Side-chain changes in a minibinder against Repressor

The binder covered a surface of Repressor made up of a helical region and neighbouring strands and loops, where aliphatic and aromatic side chains lay among charged ones. Every structure here was computed, and all statements about binding were inferred from those models without any measurement.

Target sequence: MKERILQFIENKQITKSKFYSVTGLSNGILDKKSGLTMDTVEKIYSKYPEINLEWLLTGKGEMLKPRVEDIKNMSKEEQIKELKQIASGEFFKKSNIVPFYENVATIGGTQLSADLSPVTAPTAYIDLGSMFPSANAAIRHFGESMREYPNGCILAIKKLNHLKSIIWGQNYVVETDEIRVTKKLQTCKDDKNCIMAYSTNLDTHPNGQPIHEPFPIAKEDIRNLFQVVGHIVQEQNSAPIIFRLPDGEVEWIN

Starting minibinder, 65 residues in two helices: SEYLDFVALLVAVMVNENVDELEEKFRKQNVSEEERKEQRRIVKQYRKEQERNAAQFMRVIRSQL

The predicted pose of the binder on its target:
Amino acid sequence: MKERILQFIENKQITKSKFYSVTGLSNGILDKKSGLTMDTVEKIYSKYPEINLEWLLTGKGEMLKPRVEDIKNMSKEEQIKELKQIASGEFFKKSNIVPFYENVATIGGTQLSADLSPVTAPTAYIDLGSMFPSANAAIRHFGESMREYPNGCILAIKKLNHLKSIIWGQNYVVETDEIRVTKKLQTCKDDKNCIMAYSTNLDTHPNGQPIHEPFPIAKEDIRNLFQVVGHIVQEQNSAPIIFRLPDGEVEWIN
Amino acid sequence: SEYLDFVALLVAVMVNENVDELEEKFRKQNVSEEERKEQRRIVKQYRKEQERNAAQFMRVIRSQL
């Protein structure tokens, strides 16, 4: 790696001293026997983004990224390939726009867990991008019953067409006329007309009783069943794009 | 200018391919006519965003010539 950095400095026709000044690296770092760190690589790349990182790290490929001017001089077939790659990577993001079930209604002042909220039609669409290609819907998860899913996170879900497609021990969104819940599903040994819904949050009351007790769901009561294929937690303003429907214009949210 | 026309055609094809993919995905859904109307509005907005991305790419290409 150090040898390739020296080759790059020579290619740029600059001194080692100027290179250290521009990148903020310690003077003489390329002359020492100690290895370079990924922090060093980051400092170099932040100032010289024309470097091919694969070449810098591994020695494979060319020293510099292809410039657009260099692409213009390629064959037409090569131009199409390179221009599509640049455009796809930086300007045309992959999309997976699916229905988003965001609204949760409280059934009254005495209702308990958010897991037991009434079902409503989707009021928005969301772009899940490329992370969850098998997902065909999204839902906002509420409550503390599932350890892996923080309250208010977005679940990427895939509708199942048949109950026989259940992989027992995995997490599902089960929808009936009364409820929509996120649970781990198991067989019901006591009644073959039912499935068992388990919470993964095993916290107990002081007397040792589980806060989130498992319960049976009759197979005939199930209106829709969705496999959970992933989840999204928002910690910054990098949220997925949401298309809002009924009374507002559909707009991109950045 | 011939090069810019070529690049403009390429990104226009990419816009249409992305929009066609979304339309095909929506076409496969069995939904009400009211939902079909909303899907068409979403496709229209998606096309506008793809066209903005294409315009941004074209500006970068022009700036390097």

Each mutant was compared with the parent sequence, meaning the best design up to that point.

A54V+F57Y was a far poorer predicted binder than the start. Binder A54 had rested against target F92, and F57 against target I86, A87 and F91, whereas the mutant could not be placed reliably. The added bulk may have crowded this hydrophobic patch, but the two changes were not separated.

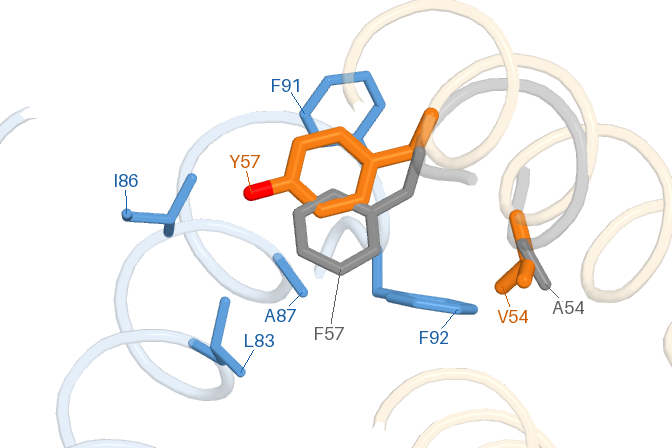
A54V+F57Y overlaid on the earlier pose, with old side chains gray, new ones orange, and target L83, I86, A87, F91 and F92 blue. These views use one predicted model apiece and draw its polar contacts as dashes; the text follows the consensus of the predictions, so the two can differ.

L10P also gave a much poorer predicted binder. The leucine, in the first helix, had touched target I80, L83 and K84, and no dependable complex was modelled without it. Proline lacks a backbone amide hydrogen and probably disturbed the helix as well as removing that packing.

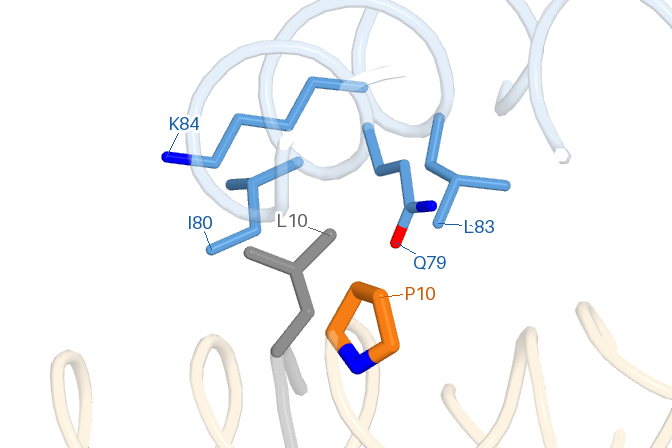
L10P beside target Q79, I80, L83 and K84.

E49R+Q56R, in the second helix, was a better predicted binder and became the parent sequence. Binder E49 had lain against target W252, while R49 formed a salt bridge with target D127 and touched I241. Position 56 kept its contact with target F91, and binder Q50 gained one with target F92. The new charge pair plausibly helped, although neither change was made alone.

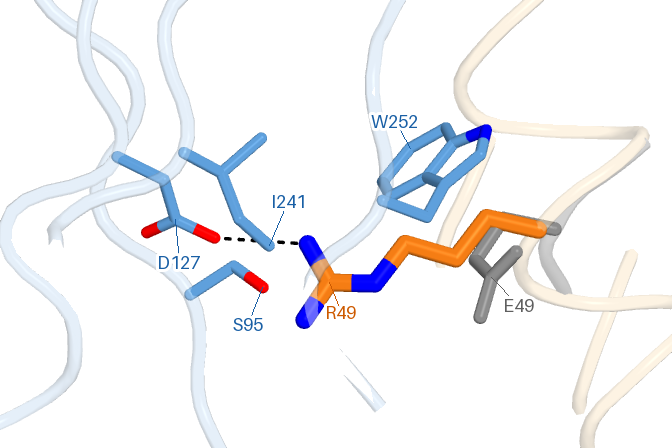
E49R with target S95, D127, I241 and W252.

With F57W, the design became a far poorer predicted binder. The phenylalanine's fit against target A87 and F91 gave way to an uncertain placement of the whole binder. Both mutants with a larger side chain here fared badly, suggesting that the site had little spare room.

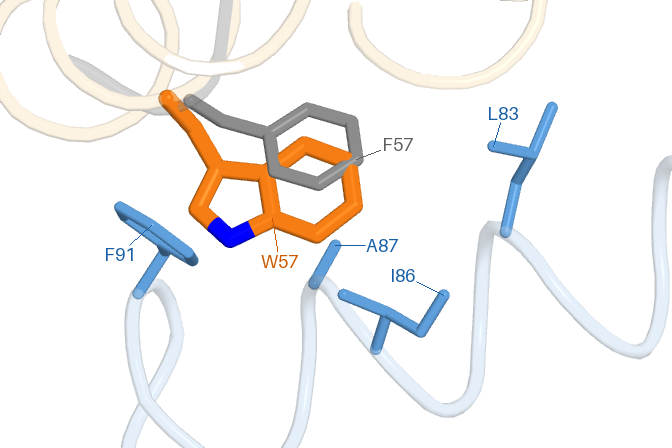
F57W overlaid on the earlier pose, near target L83, I86, A87 and F91.

R49K yielded a poorer predicted binder. Lysine retained both the salt bridge to target D127 and the contact with I241, so the contacts did not explain the difference. Arginine's broad, flat guanidinium group may have suited this surface better.

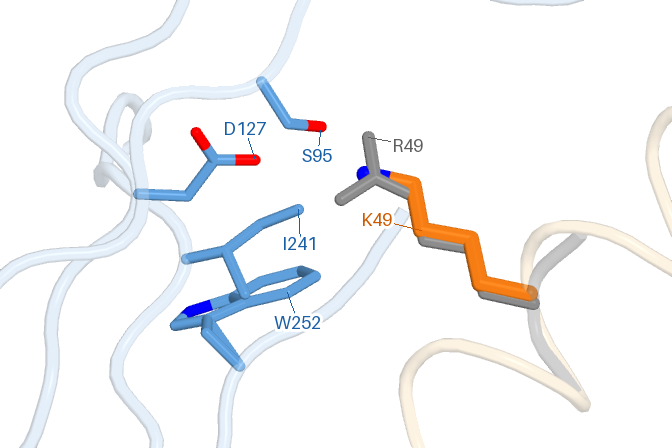
R49K with target S95, D127, I241 and W252.

F6L produced a better predicted binder and was carried forward. In the first helix, phenylalanine had met target K76, Q79 and I80, and leucine kept only the latter two. Binder E2 now paired with target K76, Y3 reached target Q79 and I42 reached target L245, while L10 lost target I80. The gain may have reflected this wider adjustment more than the leucine itself.

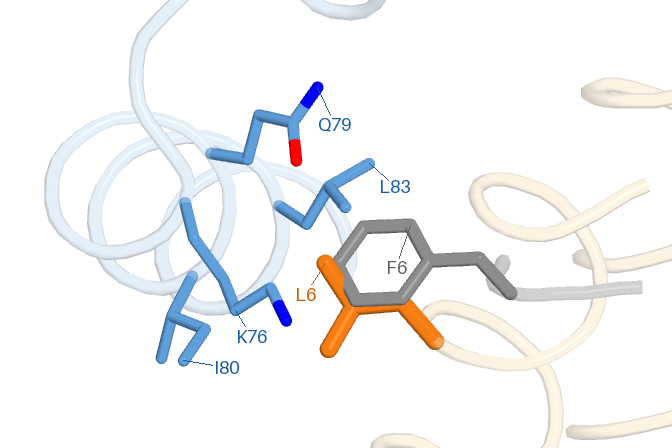
F6L beside target K76, Q79, I80 and L83.

The N53L mutant was a poorer predicted binder. From the second helix, asparagine had hydrogen-bonded to the backbone of target F91 and touched both F91 and F92. Leucine, whose side chain cannot make hydrogen bonds, touched only F92.

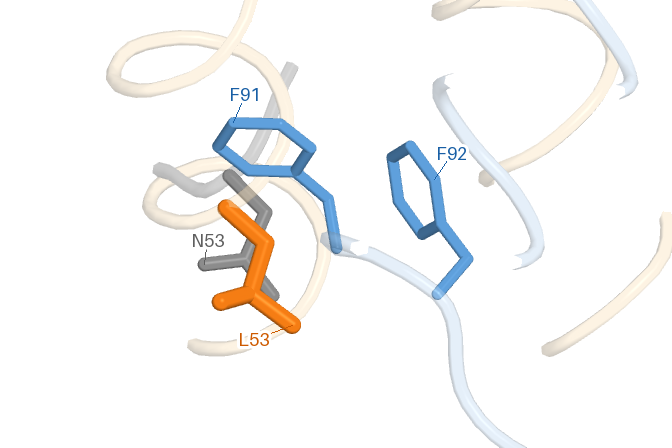
N53L with target F91 and F92.

N53W likewise made a poorer predicted binder. Tryptophan contacted target F91, F92 and K93 but also lacked the backbone hydrogen bond. The two substitutions together suggested that this bond was worth more than extra hydrophobic surface.

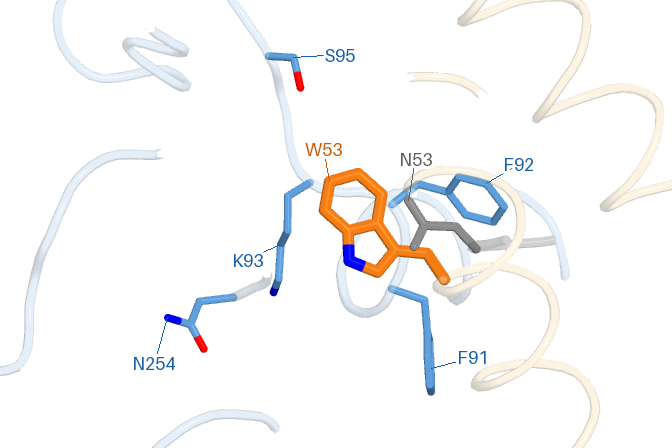
N53W among target F91, F92, K93, S95 and N254.

E38L was a better predicted binder and entered the parent sequence. The glutamate, in the second helix, had leaned on target L245, and leucine kept that contact while adding target Y125. A nonpolar side chain probably suited these neighbours better than a carboxylate. Elsewhere, binder R49 regained its intermittently modelled salt bridge with target D127, and I42 lost target L245.

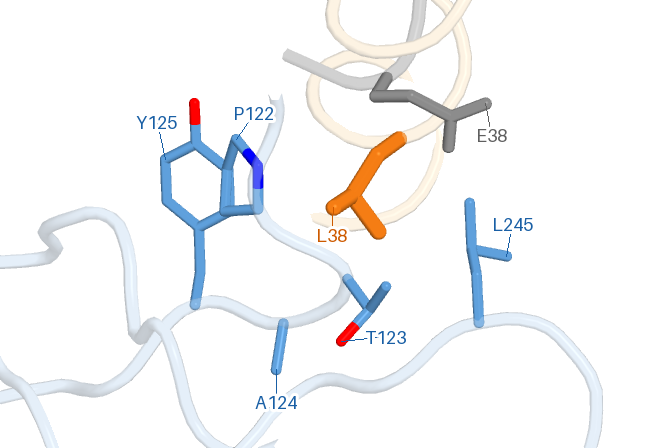
E38L near target P122, T123, A124, Y125 and L245.

V7L resulted in a much poorer predicted binder. Both side chains touched target L83 from the first helix, but binder Y3 gained target V68 and I71, L65 lost target K72, and the salt bridges from binder E2 and R49 disappeared. The longer side chain may have shifted how the binder sat, although the local contact did not account for so large a drop.

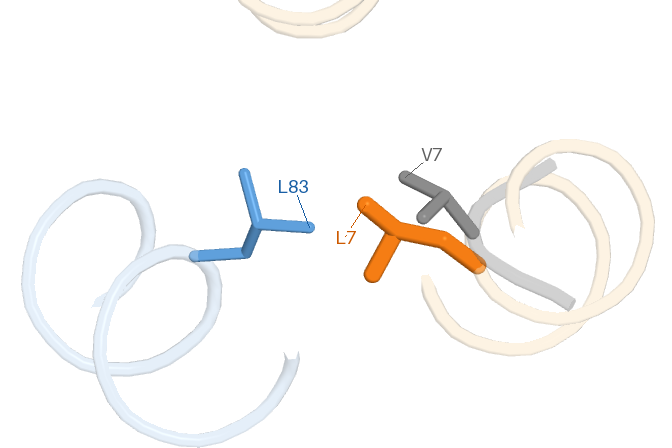
V7L beside target L83, with the old binder overlaid on the new pose.

Q39L was a far poorer predicted binder as well. The glutamine, in the second helix, had hydrogen-bonded to target Y125, and the mutant had no trustworthy binding arrangement. That polar link may have helped position the helix.

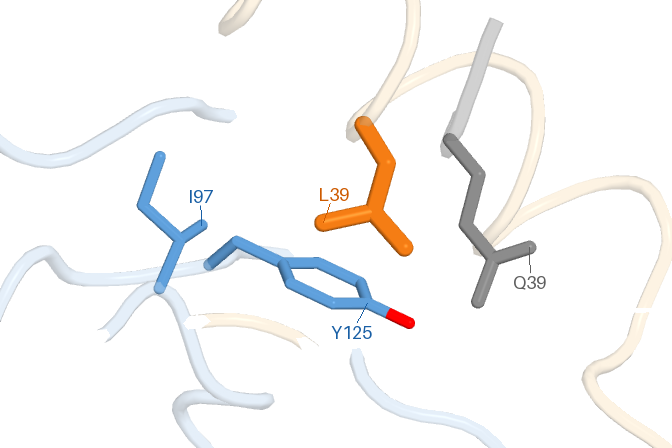
Q39L overlaid on the earlier pose, near target I97 and Y125.

Y3K+Q64N, near the binder's two ends, gave a poorer predicted binder. Binder Y3 had lain against target K72, Q79 and L83, whereas lysine made only a hydrogen bond to Q79. Position 64 still touched target V68, but binder L6, L10 and M14 each lost a contact. Removal of the aromatic ring seemed the likelier cause, though no mutant isolated it.

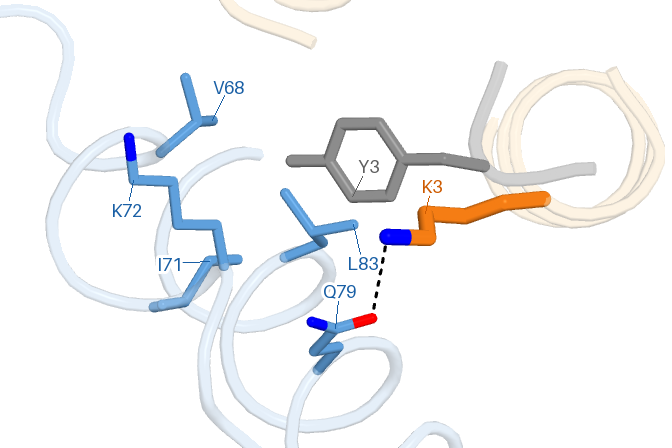
Y3K with target V68, I71, K72, Q79 and L83.

L6F+V11M was a comparable predicted binder, and the parent sequence was retained. Binder F6 recovered target K76, and M11 added target A87 to the valine's contact with F92. Gains elsewhere, including a salt bridge from binder E17 to target K84, may have been offset by losses at binder E2 and Y3.

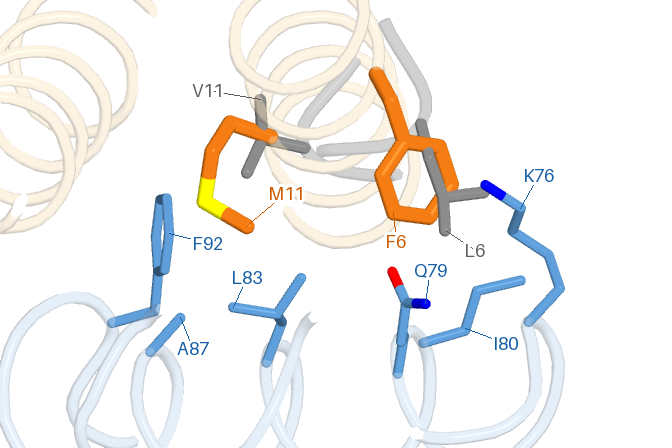
L6F+V11M with target K76, Q79, I80, L83, A87 and F92.

L6F alone made neither a better nor a poorer predicted binder and was not kept. Phenylalanine again touched target K76, while binder E2 lost its salt bridge there and Y3 lost target Q79 and L83. Leucine's earlier advantage therefore appeared to depend on the surrounding sequence.

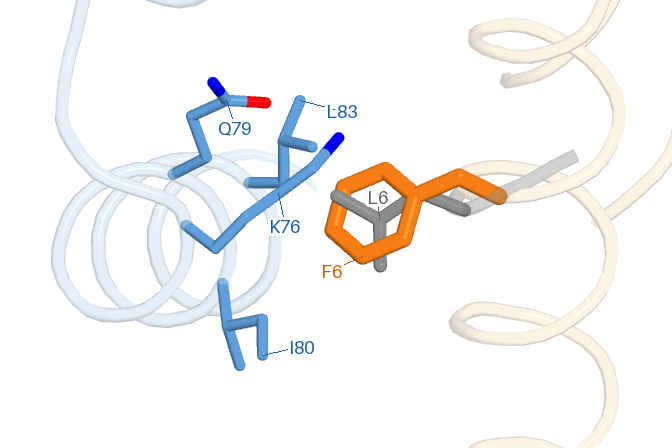
L6F beside target K76, Q79, I80 and L83.

V11M alone also left predicted binding about level and was set aside. Methionine met target F92 as valine had, while binder A54 lost its contact with that ring. The extra length brought no evident benefit.

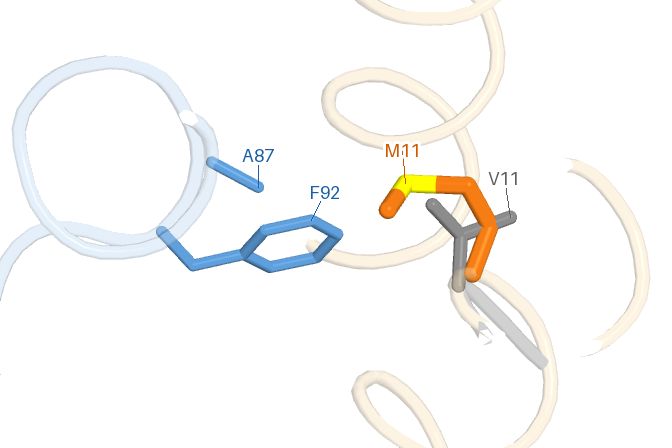
V11M with target A87 and F92.

R41S gave a better predicted binder and was adopted. In the second helix, arginine had rested on target L245, whereas serine hydrogen-bonded to target E249. Binder L38 gained target T123 and Q45 bonded to the backbone of target R244, although R49 lost target D127 and W252. The smaller side chain may have let the helix settle against this target loop.

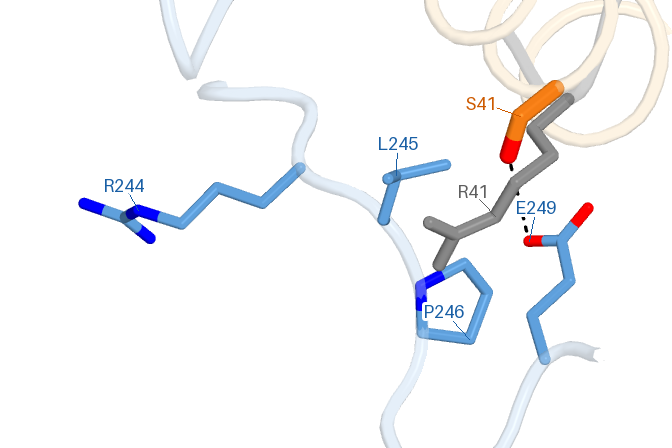
R41S near target R244, L245, P246 and E249.

The best design overall carried F6L+E38L+R41S+E49R+Q56R. It was a far better predicted binder than the start, and its interface was modelled with confidence.

Final sequence: SEYLDLVALLVAVMVNENVDELEEKFRKQNVSEEERKLQRSIVKQYRKRQERNAARFMRVIRSQL

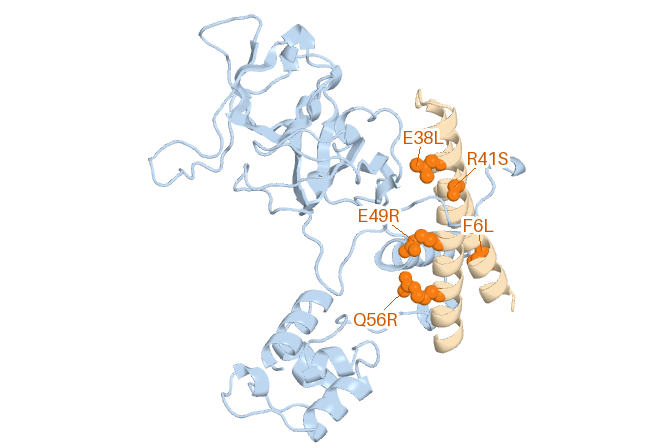
The whole final complex, with the target pale blue, the binder pale orange and side chains that differ from the start as orange spheres.

Overall, the predictions favored closely fitted hydrophobic residues over the target's helical region: binder Y3, V7 and L10 around target L83, and M14, A54 and F57 around target A87, F91 and F92. Binder position 6 accepted leucine or phenylalanine, and position 11 valine or methionine. Along the second helix, they favored leucine at 38 between target Y125 and L245, a small polar serine at 41 facing target E249, and arginine over lysine at 49. They also favored keeping the hydrogen-bonding amides of binder Q39 and N53, directed at target Y125 and the F91 backbone. The changes to avoid were proline at 10, extra bulk at 7 or 57, hydrophobic replacements at 39 or 53 and, less certainly, loss of the aromatic ring at 3.